The target is a bacterial BrnT family toxin: MFTWDITKAITNHKKHGVSFEEATTIFVDADALDGDDLRHSAHERRRRRIGRSLSGRILFVVYTIRRRGHEKETIRLISARQASRKERQAYTGLAN

The starting antibody Fv, with its heavy chain (HC) and light chain (LC) each numbered sequentially, is: VH: QVQLQQPGAEVVKPGASVRLSCKASGYTFSLYQMNWVKQRPGQGLEWIGNIVSLVGFINHNEKFKSKATLTADTSSSTAYMQLSSLTSDDSAVYYCARARVFHKGLAYWGQGTTLTVSS VL: DVQMTQSPASLSVSVGETVTITCRASENVGDYLAWYQQKQGKSPQLLVYAASTLAAGVPSRFSGSGSGTQYSLKINSLQSEDFGSYYCQHTLKLPFTFGSGTKLEIK

Predicted starting complex, target first:
């Protein structure tokens, strides 16, 4: 289950050329890398994911996980962009 | 050849902290996940967390989040795990183990460090 | 957390026998499952990942199978070097939980 702020999705798409719809597809990538985003405050624990979208691009996605009572966990997308060179290297395991 | 070198044993007192090391060789250290696994005597394995130093990604088993702090020094190809506020429950063998992607398993393991918390 | 239940907890068998060790996950883990062998006094070694893929250098007498919540490790024609402990682990989502282990002993 995915959610996001519609205004943020529009702004993100204009800025980075990545729709949040495409960004959700990296969550089926078995080879994706995840990690905590230690640069942000403790008020909202953000996570980072580097993965390949169904369109074939390697993306860097910032997200949170939300729970409401007994409901299933929901992934809330915060931002999405193409991966940098360093991020692509970490994803592929190649130094180039 | 991929090698992960750990000190064989550490003895510490209750309430202290200890920093366990795992020196890697035979591969580009910063590109791979370094994982830490706990094994108490006569008991099973517990995954503690991992780090990918090139991108600064850290993951924890929530059970160990306040107990264990994971760091890495890429220049020395060494991963570290600091355990704080030690009790007898922390006495265990601690392994480092490398993965490319976690779903393909922990293919390379260190020999383990036996930590004894003793008064 | 996904709970991993292994059975049996221990097993006494003779060289040459065929054994099956099972692992049940409390929820579907989608073939994100690995098996490890730990010989006495040694670190664990990867045997199988992705439910059924043998790791490099693992003898063909080992095989993994299963899907969903039910997984098995089979050892055909047990050898003397196969005694030790065996652990499953799911790799679907955090935390990556190990099973409680199966100790394989000489009868």
């Amino acid at each position: 289950m995915f959610t996001w702020d519609i205004t943020k999705a529009i702004t993100n798409h204009k800025k980075h050329g990545v729709s949040f719809e495409e960004a959700t597809t990296i969550f089926v990538d078995a080879d994706a890398l995840d990690g905590d985003d230690l640069r942000h405050s403790a008020h909202e624990r953000r996570r980072r994911r580097i993965g390949r979208s169904l369109s074939g691009r390697i993306l860097f996605v910032v997200y949170t996980i939300r729970r409401r009572g007994h409901e299933k966990e929901t992934i809330r997308l915060i931002s999405a962009r193409q991966a940098s060179r360093k991020e692509r290297q970490a994803y592929t395991g190649l130094a180039n | 050849q991929v090698q992960l070198q750990q000190p064989g044993a550490e003895v510490v007192k209750p309430g202290a902290s200890v920093r366990l090391s795992c020196k890697a060789s035979g591969y580009t250290f910063s590109l791979y996940q370094m994982n830490w696994v706990k094994q108490r005597p006569g008991q099973g394995l517990e995954w503690i967390g991992n780090i990918v130093s090139l991108v600064g990604f850290i993951n924890h088993n929530e059970k160990f989040k306040s107990k264990a702090t994971l760091t890495a020094d890429t220049s020395s190809s060494t991963a570290y795990m600091q355990l704080s506020s030690l009790t007898s429950d922390d006495s265990a063998v601690y392994y480092c183990a490398r993965a490319r992607v976690f779903h393909k398993g922990l293919a390379y393991w260190g020999q383990g460090t036996t930590l004894t918390v003793s008064s | 957390d996904v709970q991993m239940t292994q059975s049996p907890a221990s097993l006494s068998v003779s060289v040459g026998e065929t054994v099956t060790i099972t692992c049940r996950a409390s929820e579907n883990v989608g073939d994100y499952l690995a098996w490890y062998q730990q010989k006495q006094g040694k670190s664990p070694q990867l045997l199988v990942y992705a439910a059924s893929t043998l790791a490099a250098g693992v003898p063909s007498r080992f095989s993994g199978s299963g899907s969903g919540t039910q997984y098995s490790l089979k050892i055909n024609s047990l050898q003397s070097e196969d005694f030790g402990s065996y652990y499953c682990q799911h790799t679907l989502k955090l935390p990556f939980t190990f099973g409680s282990g199966t100790k394989l002993e000489i009868k």

Every structure here is a computed model, and every binding outcome is a prediction drawn from such models, not a measurement.

## Trial 1: HC His103Tyr

Problem: In the starting design, our first reference, HC His103 of CDR-H3 rests against target Ala30 and Asp31 and hydrogen-bonds to Asp31. What does HC His103Tyr do?

Solution: It is predicted to weaken binding, and the variant cannot be placed reliably on the target. Tyrosine's longer reach may spoil the fit with Asp31.

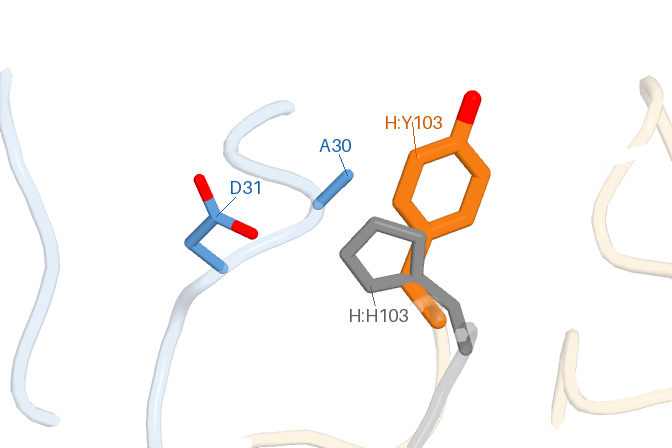
HC His103Tyr beside target Ala30 and Asp31, with the old side chain gray, the new one orange and target residues blue. Here and below, any dashes link polar atoms that lie close in one sampled model; some don't hold up in repeat predictions, and the text doesn't count them.

## Trial 2: HC Leu31Asn + Val101Glu

Problem: HC Leu31 in CDR-H1 touches target Gln89 and Gly93, while HC Val101 in CDR-H3 touches target Asp31. How does HC Leu31Asn + Val101Glu fare?

Solution: The pair is computed to be strongly unfavorable, with no dependable binding position. Asparagine offers less nonpolar surface, and glutamate may repel Asp31; either could be responsible.

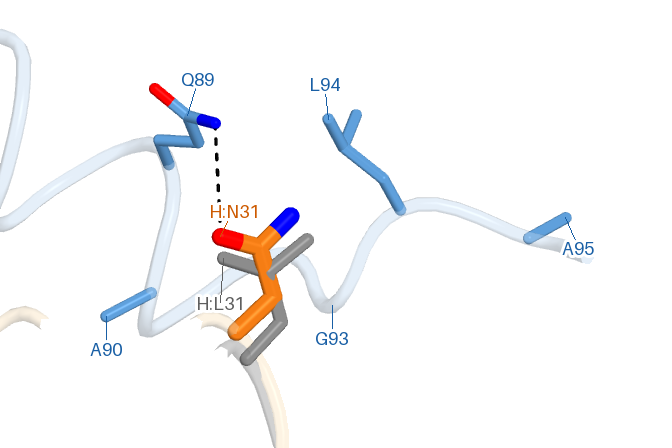
HC Leu31Asn with target Gln89, Ala90, Gly93, Leu94 and Ala95.

## Trial 3: HC Ile58Val + Arg100His

Problem: HC Ile58 in CDR-H2 forms a backbone-to-backbone hydrogen bond with target Asp36. HC Arg100 bonds to the backbone of target Ala90 and Tyr91 and lies against Thr92. What follows from HC Ile58Val + Arg100His?

Solution: Predicted binding weakens sharply, and the modeled complex is uncertain. Valine can still make backbone bonds, whereas histidine lacks arginine's reach. That casts suspicion on Arg100His, though the edits are not separated.

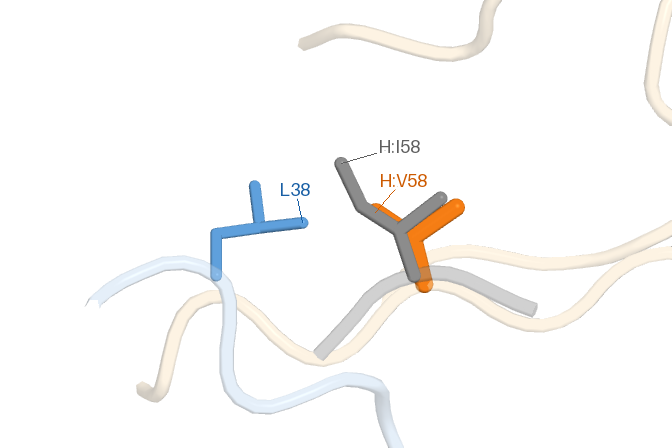
HC Ile58Val next to target Leu38.

## Trial 4: HC Tyr32Arg

Problem: HC Tyr32 in CDR-H1 only grazes target Gly93. What happens with HC Tyr32Arg?

Solution: The edit is computed to be highly unfavorable, and no trustworthy arrangement emerges. So faint a contact does not explain the loss. Perhaps the ring helps support the antibody's own loops.

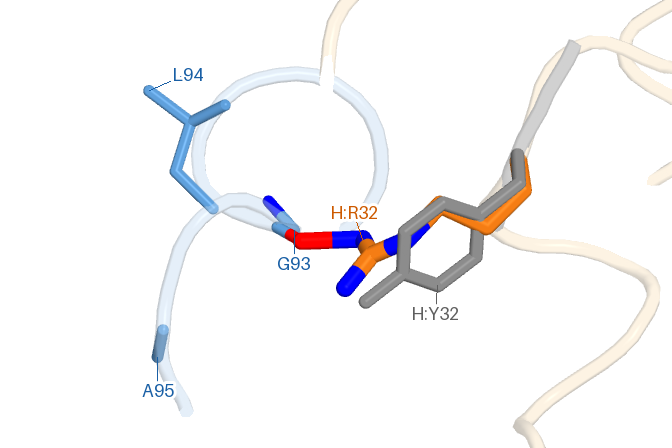
HC Tyr32Arg near target Gly93, Leu94 and Ala95.

## Trial 5: HC Phe57Asn + LC Tyr32Leu

Problem: HC Phe57 in CDR-H2 sits against target Leu33, Asp34, Gly35, Arg48, Ile50 and Phe60. LC Tyr32 in CDR-L1 touches target Ala30. What is the effect of HC Phe57Asn + LC Tyr32Leu?

Solution: Together they are predicted to weaken binding greatly, leaving the docking in doubt. A small polar amide seems a poor match for the largely nonpolar patch on the target's strands, but the LC edit may also contribute.

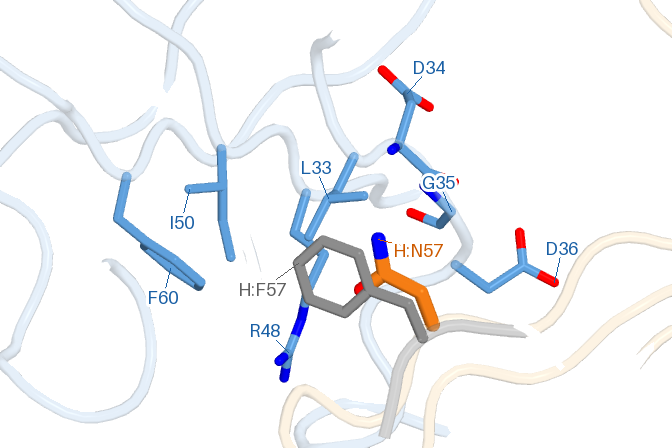
HC Phe57Asn among target Leu33, Asp34, Gly35, Arg48, Ile50 and Phe60.

## Trial 6: HC Leu54Asp + Ile58Asn

Problem: HC Leu54 in CDR-H2 leans on Lys86 and Ala90 of a target helix, and HC Ile58 pairs with the backbone of target Asp36. Where does HC Leu54Asp + Ile58Asn lead?

Solution: The computed result is very unfavorable, without a convincing complex. Aspartate may be too short and polar to cover the helix, and asparagine favors an extended backbone less than isoleucine does. Their shares are unknown.

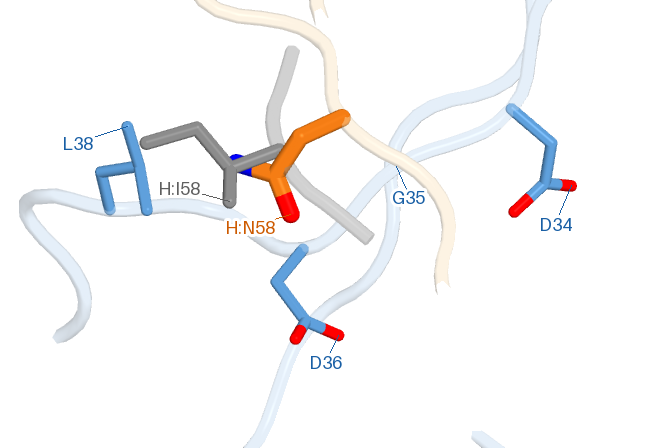
HC Ile58Asn alongside target Asp34, Gly35, Asp36 and Leu38.

## Trial 7: HC Tyr32Gly + Leu54Arg

Problem: HC Tyr32 brushes target Gly93, and HC Leu54 contacts target Lys86 and Ala90. What do you expect of HC Tyr32Gly + Leu54Arg?

Solution: Predicted binding is essentially unchanged, so the reference stays. HC Arg54 keeps leucine's contacts and adds a hydrogen bond to target Gln89, while HC Gly32 makes no lasting contact. Elsewhere, HC Val55 loses target Ala90, and HC Arg100 loses its bond to target Tyr91. Gains and losses may cancel.

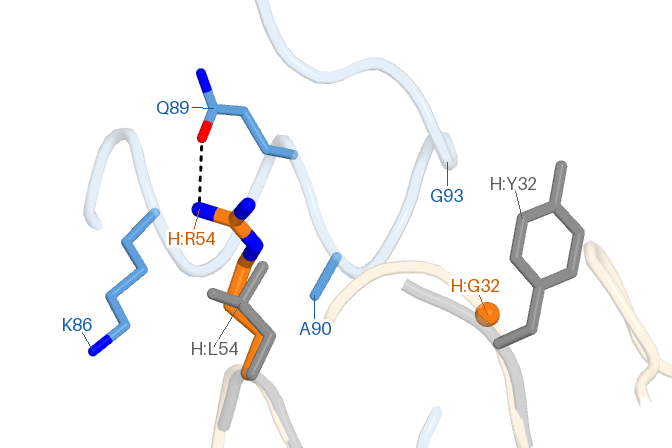
HC Tyr32Gly + Leu54Arg with target Lys86, Gln89, Ala90 and Gly93.

## Trial 8: HC Phe57Met

Problem: The ring of HC Phe57 covers the patch around target Leu33, Ile50 and Phe60. How does HC Phe57Met compare?

Solution: Methionine is computed to be unfavorable, and the antibody's placement becomes unclear. Being hydrophobic is apparently not enough: a flexible chain probably fills this site less well than a broad, rigid ring.

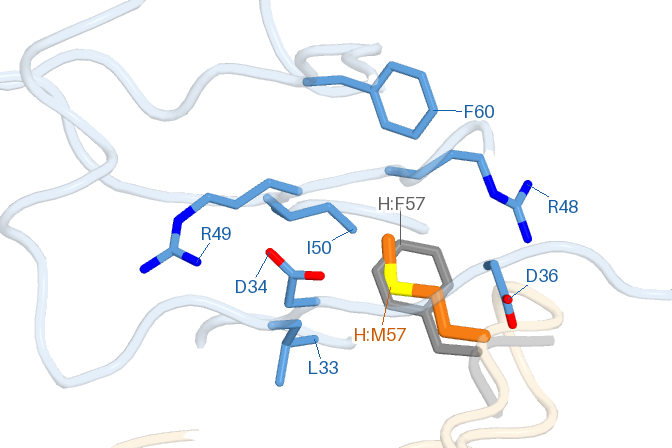
HC Phe57Met amid target Leu33, Asp34, Arg48, Ile50 and Phe60.

## Trial 9: HC Gly56Trp + Phe57Val

Problem: The backbone of HC Gly56 hydrogen-bonds to target Arg48, which HC Phe57 also touches as part of its patch. What comes of HC Gly56Trp + Phe57Val?

Solution: A large weakening of binding is predicted, with no reliable model of the complex. Tryptophan may crowd the CDR-H2 turn, valine may underfill the patch, or both.

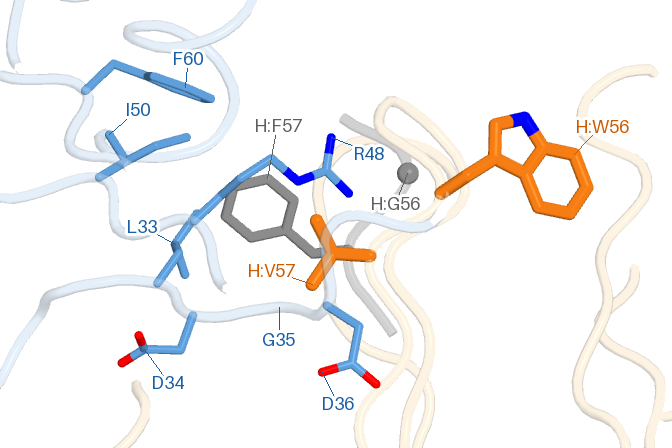
HC Gly56Trp + Phe57Val laid onto the reference pose, with target Leu33, Asp36, Arg48, Ile50 and Phe60.

## Trial 10: HC Asn59Gln

Problem: HC Asn59 in CDR-H2 hydrogen-bonds to the backbone of target Asp34 and to target Arg47. What does HC Asn59Gln change?

Solution: This edit is computed to be strongly unfavorable, and the binding geometry is left unresolved. The amide remains, but an extra methylene likely carries it out of register with its partners.

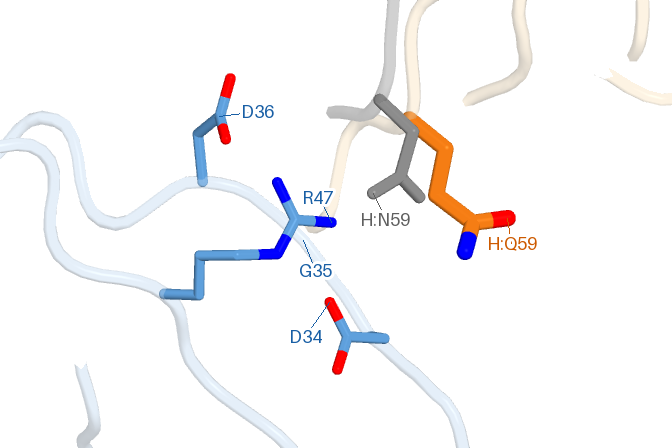
HC Asn59Gln facing target Asp34, Gly35, Asp36 and Arg47.

## Trial 11: HC Leu54Arg

Problem: HC Leu54 lies against target Lys86 and Ala90. What does HC Leu54Arg do by itself?

Solution: It is predicted to strengthen binding and is carried into the new reference. Arginine retains those contacts and hydrogen-bonds to target Gln89, while HC Leu31 gains contact with target Leu94 and Ala95. Arginine's hydrocarbon stem probably stands in for leucine as its tip reaches a polar partner. The comparison with trial 7 suggests that HC Tyr32Gly offset this benefit there.

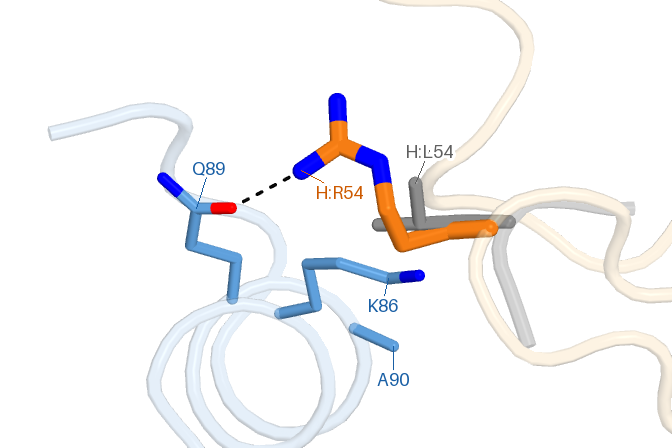
HC Leu54Arg against target Lys86, Gln89 and Ala90.

## Trial 12: HC Phe102Arg

Problem: HC Phe102 in CDR-H3 has no consistent contact with the target. How does HC Phe102Arg turn out?

Solution: It is computed to be strongly favorable and joins HC Leu54Arg in the reference. The contacts do not explain why: the arginine merely comes near target Arg49, a like charge. An effect on loop shape, or longer-range attraction to acidic target residues, is possible but conjectural.

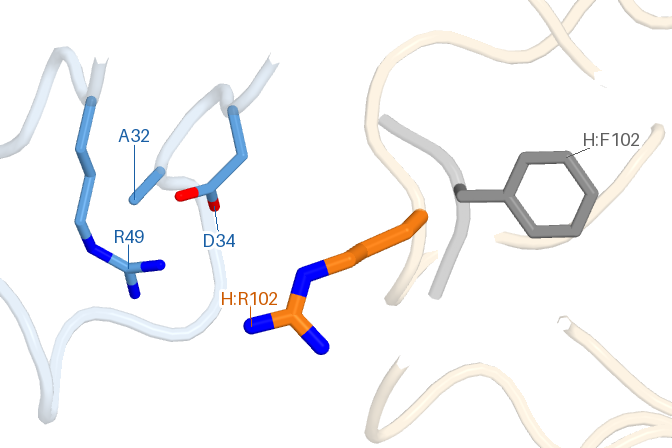
HC Phe102Arg near target Ala32, Asp34 and Arg49.

## Trial 13: HC Phe57Ala

Problem: In the updated reference, HC Phe57 still meets target Leu33, Asp34, Gly35, Arg48, Ile50 and Phe60. What results from HC Phe57Ala?

Solution: Binding is predicted to weaken severely, and no credible docking is found. A methyl group presumably leaves most of the patch uncovered. With methionine also falling short, the aromatic ring itself appears to matter.

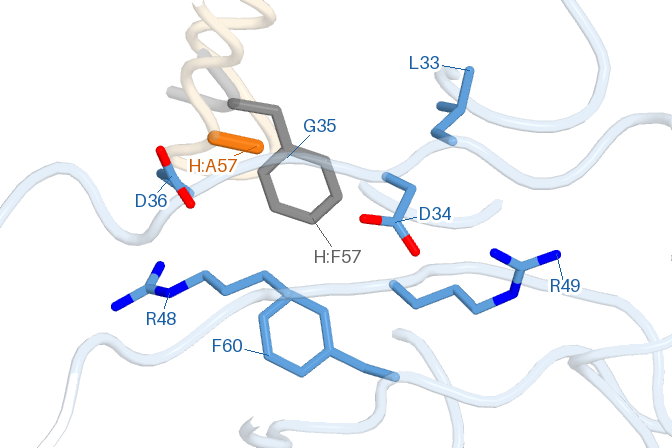
HC Phe57Ala with target Leu33, Asp34, Gly35, Arg48 and Phe60.

## Trial 14: HC Val55Gly + Gly56Tyr

Problem: HC Val55 now nestles against target Ile50, Glu87 and Ala90, while HC Gly56 just skims target Asp36 and Leu38. How does HC Val55Gly + Gly56Tyr perform?

Solution: The combination is computed to be very unfavorable, and its position on the target is uncertain. Removing valine may open a gap between the target's strand and helix, and tyrosine may strain the turn. Neither effect is isolated.

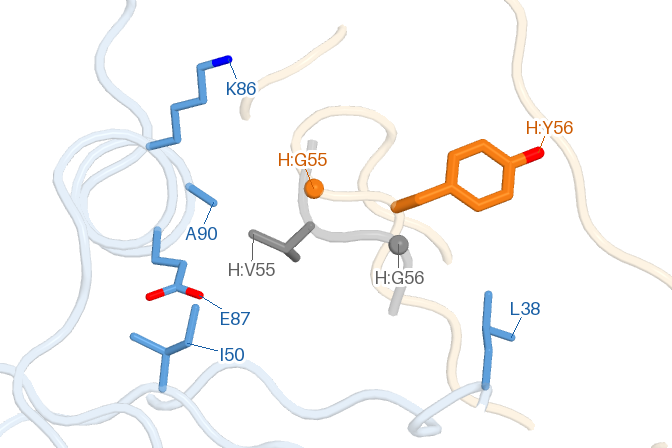
HC Val55Gly + Gly56Tyr with target Leu38, Ile50, Lys86, Glu87 and Ala90.

## Trial 15: HC Arg54Met

Problem: HC Arg54 rests on target Lys86 and Ala90 and hydrogen-bonds to target Gln89. What is the consequence of HC Arg54Met?

Solution: The prediction is much weaker binding. Methionine keeps the Lys86 contact but loses both Ala90 and the bond to Gln89. Length alone seems insufficient, and arginine's polar tip probably helps seat the side chain along the helix.

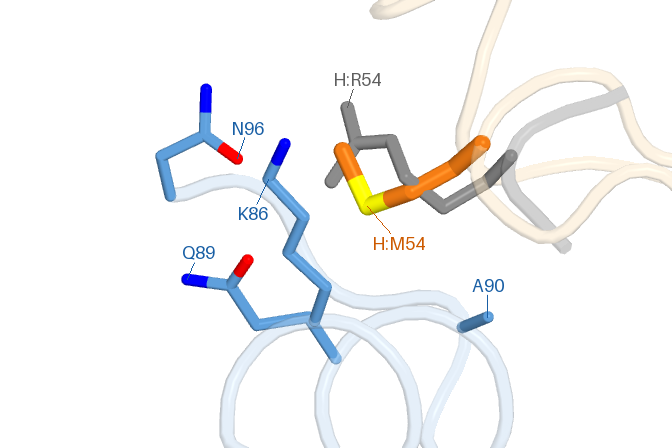
HC Arg54Met beside target Lys86, Gln89, Ala90 and Asn96.

## Trial 16: HC Ile58Pro

Problem: HC Ile58 makes its backbone bond with target Asp36 and now also touches target Leu38. What does HC Ile58Pro bring?

Solution: Proline is computed to be highly unfavorable, yielding no well-defined complex. It has no backbone NH and restricts the chain's angles, so it likely disrupts pairing with the target strand.

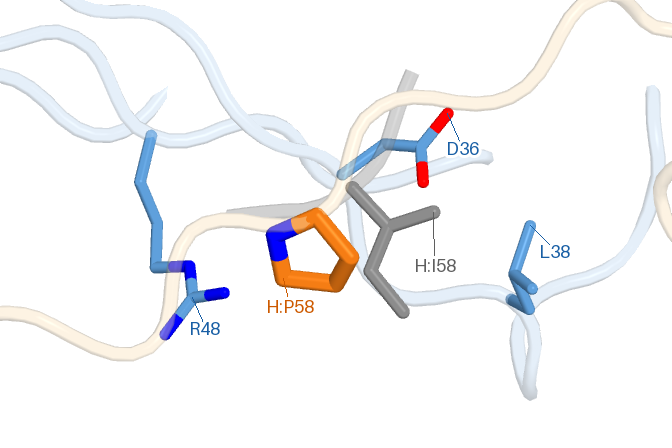
HC Ile58Pro near target Asp36, Leu38 and Arg48.

## Trial 17: HC Gly56His + Phe57Lys

Problem: HC Gly56 lightly contacts target Asp36 and Leu38, and HC Phe57 fills the patch bordered by target Arg48. What about HC Gly56His + Phe57Lys?

Solution: These edits are predicted to weaken binding markedly, and the antibody has no assured placement. Lysine would bring a positive charge to a largely nonpolar site beside Arg48, while histidine adds bulk to the turn. Either could account for the result.

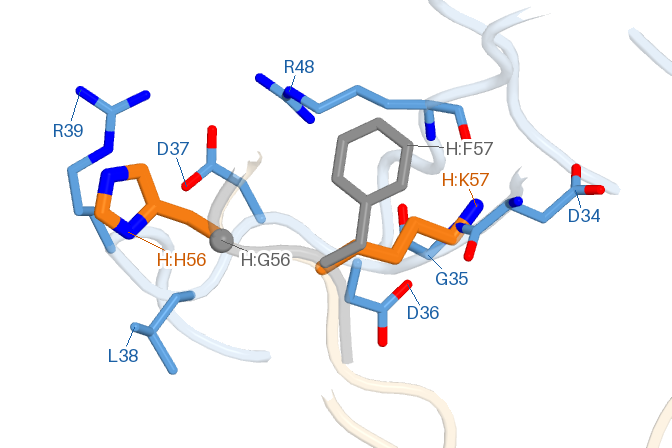
HC Gly56His + Phe57Lys laid onto the reference pose, with target Asp34, Gly35, Asp36, Leu38 and Arg48.

## Trial 18: HC Val101Lys + Gly105Ala

Problem: In CDR-H3, HC Val101 touches target Asp31, and HC Gly105 has no persistent target contact. What happens with HC Val101Lys + Gly105Ala?

Solution: The pair is computed to be favorable and becomes the reference. HC Lys101 hydrogen-bonds to the backbone of target Ala90 and lies along Tyr91, Thr92 and Gly93, while HC Ala105 makes no regular contact. HC Tyr32 now touches target Gly93 and bonds to its backbone, and HC Gln33 meets target Leu33.

In exchange, HC Arg100 gives up its bond to target Ala90, HC His103 leaves target Ala30, and HC Arg102 is no longer close to target Arg49. Lysine may suit the exposed carbonyls at the helix end, and alanine may steady the loop, but neither edit can be credited alone.

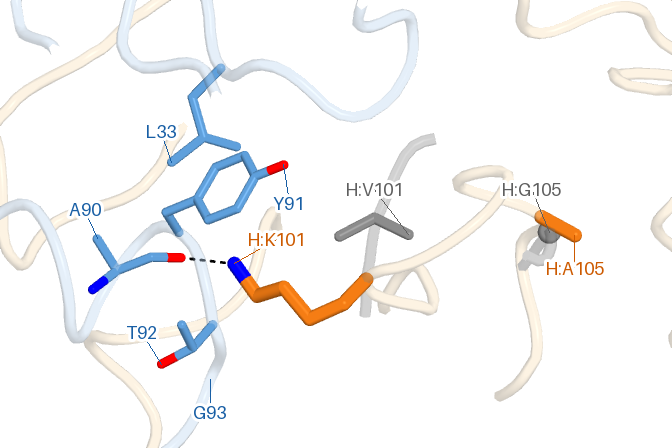
HC Val101Lys + Gly105Ala with the old binder laid onto the new pose, beside target Leu33, Ala90, Tyr91, Thr92 and Gly93.

## The resulting design

The best design overall carries HC Leu54Arg + Val101Lys + Phe102Arg + Gly105Ala. It is predicted to bind much more strongly than the starting antibody, and its interface is modeled with confidence.

Its sequence is: VH: QVQLQQPGAEVVKPGASVRLSCKASGYTFSLYQMNWVKQRPGQGLEWIGNIVSRVGFINHNEKFKSKATLTADTSSSTAYMQLSSLTSDDSAVYYCARARKRHKALAYWGQGTTLTVSS VL: DVQMTQSPASLSVSVGETVTITCRASENVGDYLAWYQQKQGKSPQLLVYAASTLAAGVPSRFSGSGSGTQYSLKINSLQSEDFGSYYCQHTLKLPFTFGSGTKLEIK

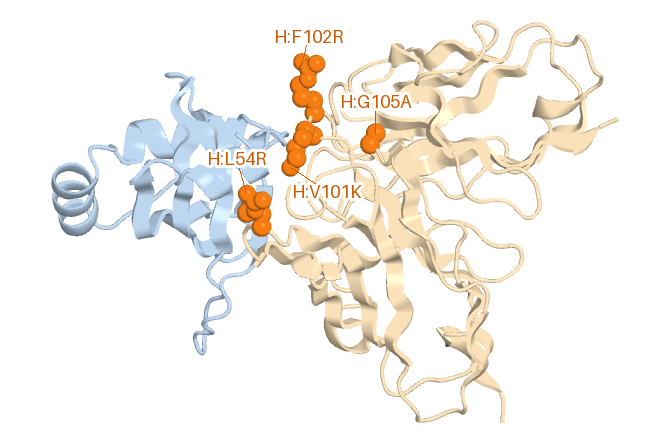
The whole final complex, with the target pale blue, the binder pale orange and side chains that differ from the start as orange spheres.

## What this target wants

Against the target's strands, the predictions favor keeping CDR-H2 as it is: an aromatic ring at HC 57 over Leu33, Ile50 and Phe60, a backbone at HC 58 able to pair with Asp36, and a short amide at HC 59 for Asp34 and Arg47. HC Val55 and Gly56 also contribute contacts, though they were only edited in pairs.

At the target's helix and the loop beyond, the predictions favor long, basic side chains that both lie along the surface and donate hydrogen bonds: arginine at HC 54 for Gln89 and, with its partner Ala105, lysine at HC 101 for the Ala90 backbone. HC Leu31 and Tyr32 cover the area around target Gly93. Around target Asp31, the final model places hydrogen bonds from HC His103, HC Lys104 and LC Tyr32. Arginine is also favored at HC 102, for reasons the contacts leave open.

The predictions argue against giving up the ring at HC 57 or HC 32, and against methionine at HC 54, proline at HC 58, glutamine at HC 59 and tyrosine at HC 103. Bulk at HC 56 and acidic residues at HC 54 or 101 are also suspect, on the weaker evidence of paired edits.